The starting design is a nanobody (VHH) that sits against an SHSP domain-containing protein from Agaricomycetidae, laying its CDR3 loop along a target strand while framework residues rest on the neighbouring surface.

Target sequence: MQVVTLPYKHTLDVDLPSEIRPEMVTISAKKGDRLDIVADAWHKENDCHYEWQIRFPPHDIDMSSVHAKVTEGHLTIDVQRRRSTR

Starting binder: EVQLVESGGGLVQPGGSLRLSCAASGFTISSYIMSWVRQAPGKGLEWIGRIYTSGSTGYNPSLQSLVTISRDNSKNTLYLQMNSLRAEDTATYYCARNTSDPLVLLYWGQGTTVTVSS

Predicted complex (target, then binder):
């Protein structure tokens, strides 16, 4: 997982294994400014479970702003940063 | 304070049916996308379905014929009806409030456990 930090957002880039379809991805916004990314291949008998976790500095991000897109075996997550003028 | 409390779990026989409830407080459930997810023991997280603000629903294709999501806005409560239960449906079931993104779960309940014993 790669993280690119810009003044107004973070972009997370995750390479997905070929067995993971978009509906198998769940992103959870957790307490403590944490995102949990879970990808599970439900249709496989061998549990193909993948997890990524990232924590942000306190008050850095707006958790309600999290958006995700899955394309061509790739997951992109955008998270807006809170204004830091205060 | 946003709170979600699941209930209605328990022991059920294979072939049986069960309705789970998720009581919401601190927000109006009809104003947000709401989701059901589950986690079987030792397994990863499986998305079950969601209900959009419009009342339209979307489901995991592998579960679509077995589950129905509904809500009662006057009680601020989300429901999951499950039918034809099998041992593999044994899991902890969670309700969650999404962001505006249907893939992103913002607030979670503590879960309610369903056991389907053969």

Numbering is sequential along each chain. The binder's L103 and L105 form backbone hydrogen bonds with the target strand carrying I27 and A29, and its framework residues E46, W47 and N60 gather around the target's W42. All structures and outcomes here are computed, with no experiment behind them. Each variant is built on the best design so far, the incumbent, and ranked against it.

Binder D101 touches target H67 and hydrogen-bonds to the A68 backbone, while binder L106 rests on target M63 and S64. Is the D101->T, L106->F variant a weaker or stronger partner?

Prediction: Far weaker, it appears. No reliable binding arrangement emerges. Losing the aspartate's hydrogen bond or adding a bulky ring could be responsible.

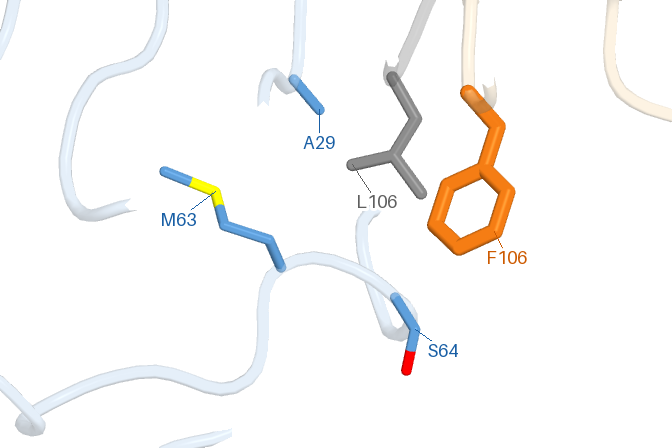
L106->F is shown with target A29, M63 and S64, the old side chain in gray, the new in orange and target residues in blue. Throughout, dashed lines are the polar contacts of just the one model drawn; the text counts only contacts that most of the models share.

Consider L103->R with L105->A. Both leucines pair with the target strand's backbone, and L105 also touches target T26. Does this raise, lower or preserve binding?

Prediction: Lowers it sharply, leaving the binder's placement uncertain. The added charge or the lost nonpolar bulk may undermine the strand pairing.

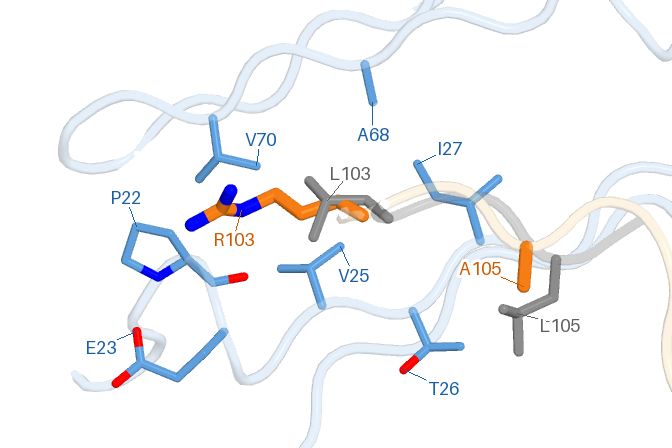
L103->R and L105->A appear with target residues including E23, T26, I27 and A68.

Binder T53, in CDR2, has no steady target contact, and S100, in CDR3, only grazes target H67. How does T53->S with S100->G alter the interaction?

Prediction: It is essentially unaltered, so the starting design stays. Neither new residue holds a contact, and binder L45 loses its contact with target T26. Both old side chains seem dispensable.

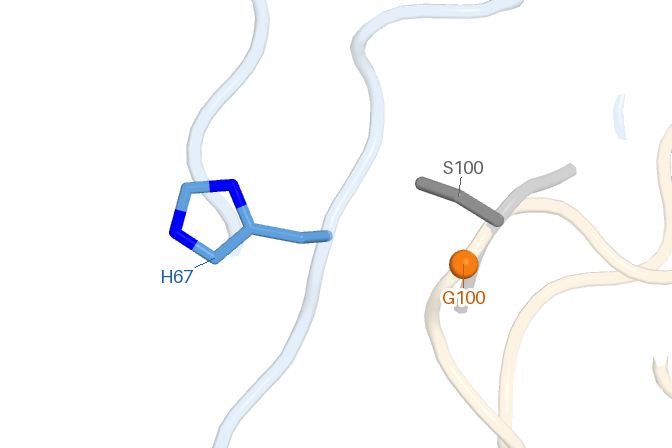
S100->G is shown with target H67.

Binder G58, in CDR2, makes no lasting contact, while L106 lies against the target's loop residues M63 and S64. Does G58->D with L106->D give the target a stronger partner?

Prediction: Yes, a stronger one, which becomes the incumbent. D58 makes no steady contact, and D106 just brushes target A29. Binder W108 gains contact with target T26 and a hydrogen bond to S28, while binder W47, T99 and L105 stop packing against target W42, S64 and T26, respectively. The gain may come from this resettling, though neither mutation can be credited alone.

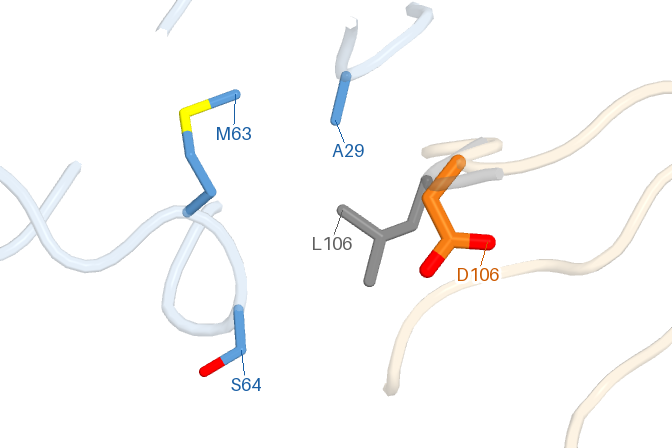
L106->D is shown with target A29, M63 and S64.

In this incumbent, T99 grazes target V66 and L103 leans on target A68. Is the T99->R, L103->G variant a weaker or stronger partner?

Prediction: Much weaker, with no dependable pose. Glycine removes a nonpolar side chain and may loosen the loop, and arginine may be hard to accommodate.

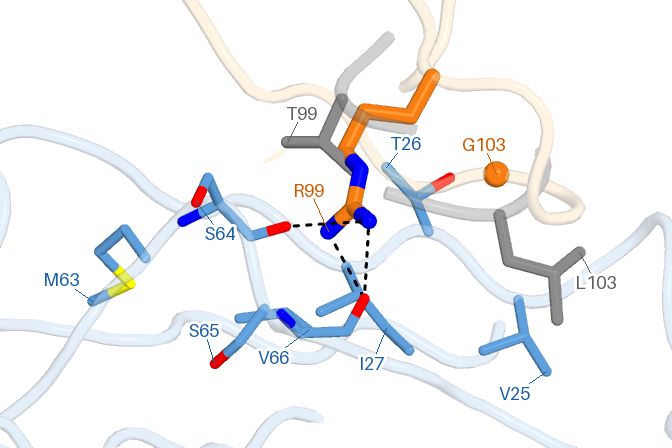
L103->G and T99->R appear with target residues including V25, I27, S64 and V66.

Consider T99->I with V104->W, where T99 skims target V66 and V104 nestles against target I27 and V66. Does binding rise, fall or hold?

Prediction: It falls steeply, and the complex is poorly defined. Tryptophan may be the wrong shape for this nonpolar patch, although I99 could share the blame.

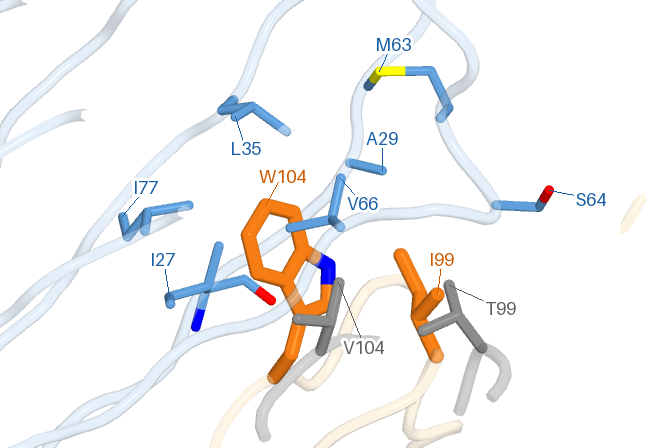
V104->W and T99->I appear with target residues including I27, L35, M63 and V66.

Binder D101 now hydrogen-bonds to both target H67 and the A68 backbone, and L103 also touches A68. How does D101->L with L103->I alter the interaction?

Prediction: It is greatly diminished, and no clear docking remains. Leucine cannot supply aspartate's side-chain hydrogen bonds, a likelier cause than the conservative change at 103.

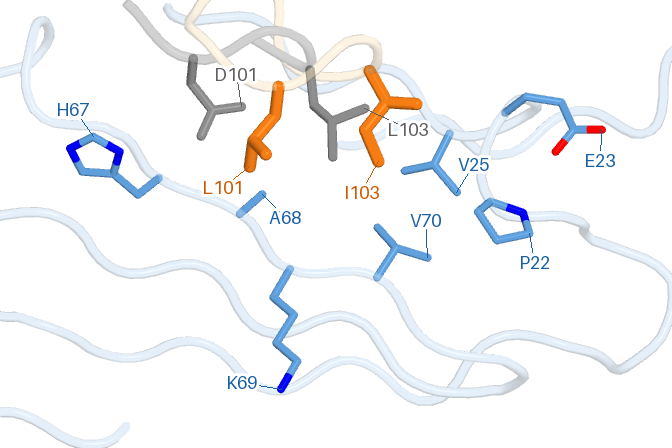
L103->I and D101->L appear with target residues including V25, H67 and A68.

Does D101->L with V104->L, altering the contacts to target H67 and A68 and to target I27 and V66, give a stronger partner than the incumbent?

Prediction: No, a far weaker one, whose position is unresolved. D101->L is shared with the previous variant and is again suspect, so leucine at 104 is hard to judge.

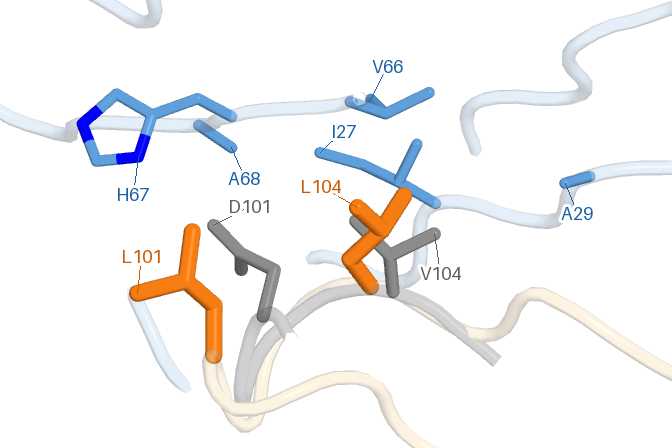
V104->L and D101->L appear with target I27, A29, V66, H67 and A68.

Binder S100 and D106 lightly touch target S64 and A29, respectively. Is the S100->L, D106->P variant a weaker or stronger partner?

Prediction: Far weaker, it appears, with no trustworthy fit. Such light contacts do not explain the drop. Proline might distort the backbone beside the paired strand.

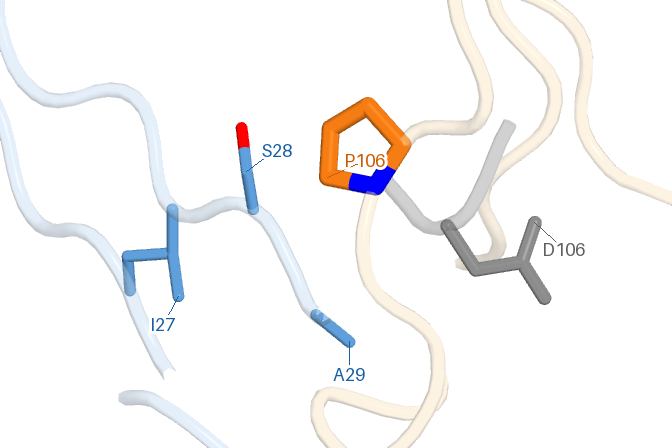
D106->P, laid onto the incumbent's pose, is shown with target I27, S28 and A29.

Consider D101->N with L105->P. D101 bonds to target H67 and A68, and L105 pairs with the backbone of target I27 and A29. Does this raise, lower or preserve binding?

Prediction: Lowers it greatly, and the binder finds no definite seat. Proline lacks the backbone NH used in strand pairing, a plausible cause, though the lost charge at 101 may matter too.

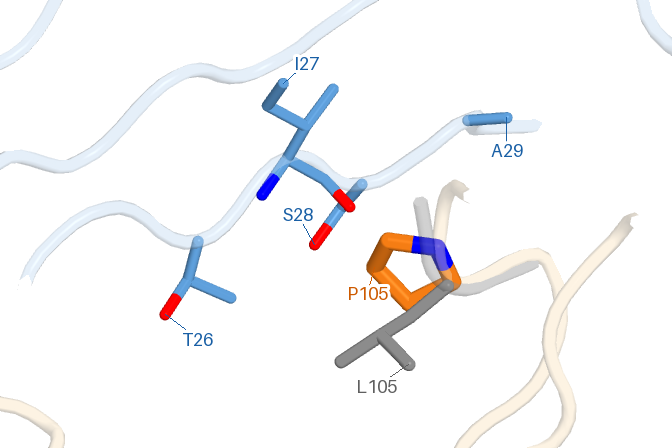
L105->P, overlaid on the incumbent's pose, is shown with target T26, I27, S28 and A29.

Binder D101 and L103 both meet target A68, and D101 also holds target H67. How does D101->I with L103->Y alter the interaction?

Prediction: It is severely diminished, and new contacts cannot be assigned. A nonpolar residue at 101 probably forfeits the polar anchor, and the tyrosine's own effect is unknown.

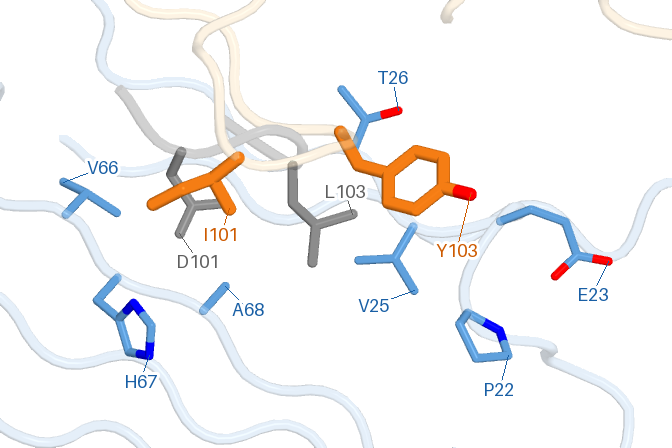
L103->Y and D101->I appear with target residues including E23, V25, H67 and A68.

D101->N changes the residue bonded to target H67 and A68, and D106->L changes the one brushing target A29. Do they give a stronger partner?

Prediction: No, a much weaker one, without a settled pose. Since the starting design docks with leucine at 106, suspicion falls on N101. Aspartate's charge may matter as well as its shape.

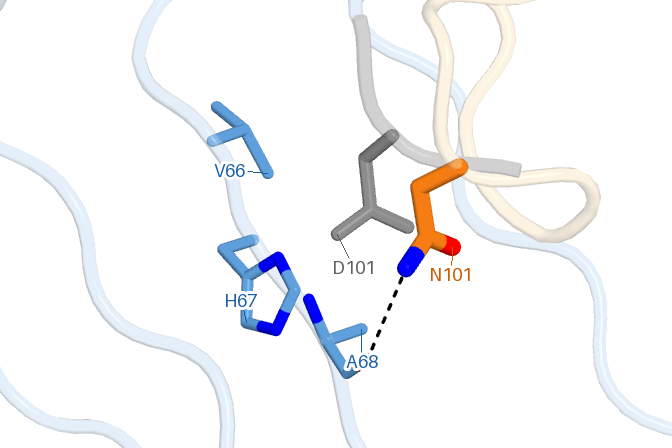
D101->N is shown with target V66, H67 and A68.

Binder S100 grazes target S64, and L105 pairs with target I27 and A29. Is the S100->Y, L105->P variant a weaker or stronger partner?

Prediction: Far weaker, and it cannot be placed with confidence. D101 is intact this time, which supports the idea that proline disrupts the pairing, although Y100 may contribute.

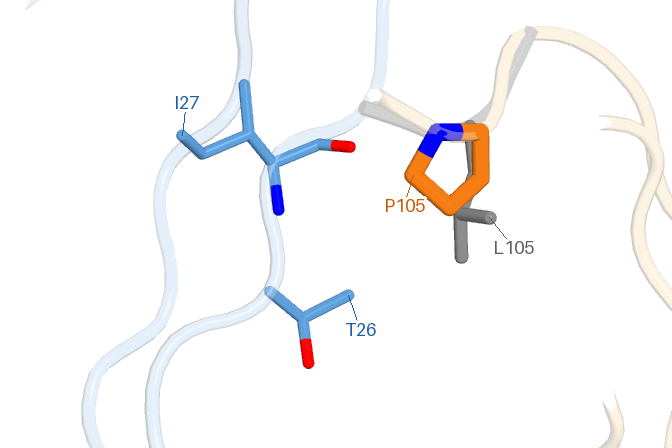
L105->P, superimposed on the incumbent's pose, is shown with target T26 and I27.

Consider S100->G with L105->Y, at the same positions, next to target S64 and paired with target I27 and A29. Does this raise, lower or preserve binding?

Prediction: Raises it, and both mutations carry forward. Y105 keeps the backbone hydrogen bonds and adds packing against target T26, while G100 has no steady contact. Tyrosine suits a strand and offers a broad face, making it the likelier contributor, especially as S100->G was earlier part of a neutral pair.

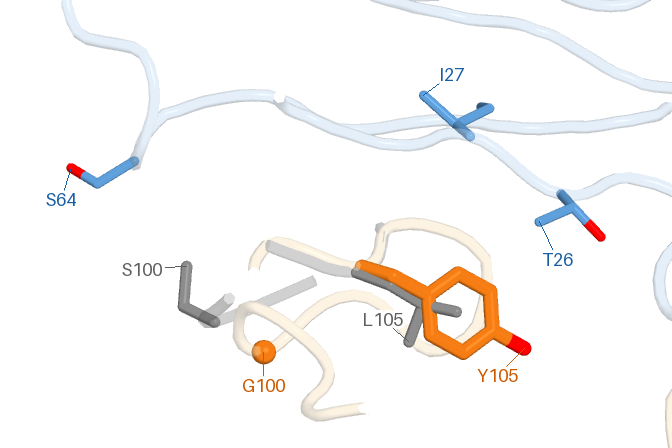
L105->Y and S100->G appear with target T26, I27 and S64.

Binder T53 still lacks a stable contact, and V104 sits against target I27 and V66. How does T53->S with V104->Y alter the interaction?

Prediction: It is enhanced, and this variant becomes the incumbent. Y104 retains those contacts, extends to target A29, L35 and M63, and hydrogen-bonds to the M63 backbone. S53 makes no steady contact, so the gain probably comes from a ring that fills the nonpolar patch and a hydroxyl that finds a partner.

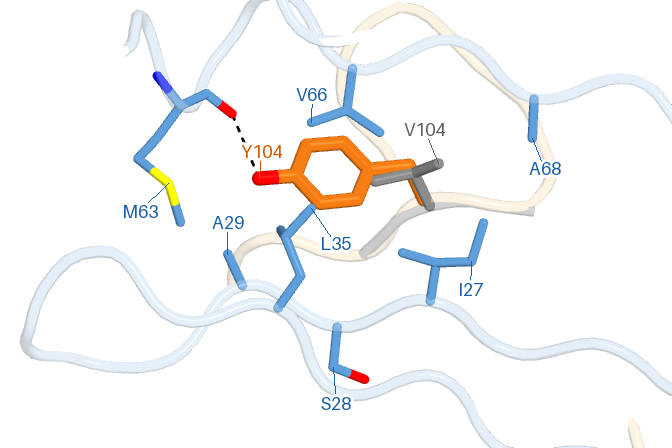
V104->Y appears with target residues including I27, A29, L35, M63 and V66.

With D101 against target H67 and A68, and Y104 filling the patch around target I27 and M63, does D101->V with Y104->I give a stronger partner?

Prediction: No, a far weaker one, with no convincing pose. Both new side chains lack hydrogen-bonding groups, and isoleucine probably covers less of the patch.

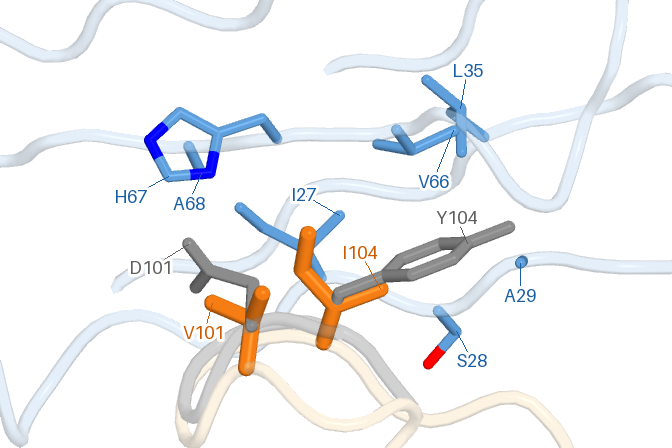
Y104->I and D101->V appear with target residues including I27, L35, V66, H67 and A68.

The best design overall carries T53->S, G58->D, S100->G, V104->Y, L105->Y and L106->D. It ranks far above the start, and its predicted interface is confident.

Final binder: EVQLVESGGGLVQPGGSLRLSCAASGFTISSYIMSWVRQAPGKGLEWIGRIYSSGSTDYNPSLQSLVTISRDNSKNTLYLQMNSLRAEDTATYYCARNTGDPLYYDYWGQGTTVTVSS

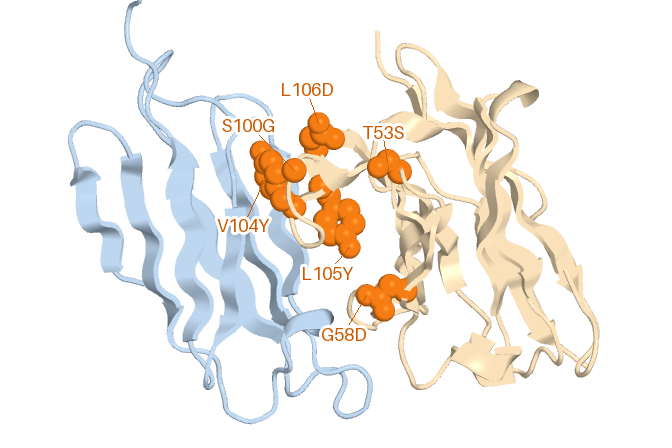
The final complex has the target in pale blue and the binder in pale orange, with side chains that differ from the start as orange spheres.

Against this target, the predictions favor a CDR3 whose positions 103 and 105 pair with the backbone of target I27 and A29. They favor leucine at 103 against target A68, tyrosine at 105 over target T26, and tyrosine at 104 reaching across the nonpolar patch to the target's M63 backbone. Aspartate is best kept at 101, beside target H67 and A68. In the framework, L45, E46, W47 and N60 engage the region around target W42, and W108 meets target T26 and S28.

Binder positions 53, 58, 100 and 106 accept some change. The predictions argue against proline at 105 or 106, and against replacing D101, L103 or T99. Tryptophan, leucine and isoleucine at 104 also appear only in much poorer variants. Each of these warnings rests on paired mutations, so the blame on any single residue remains an inference.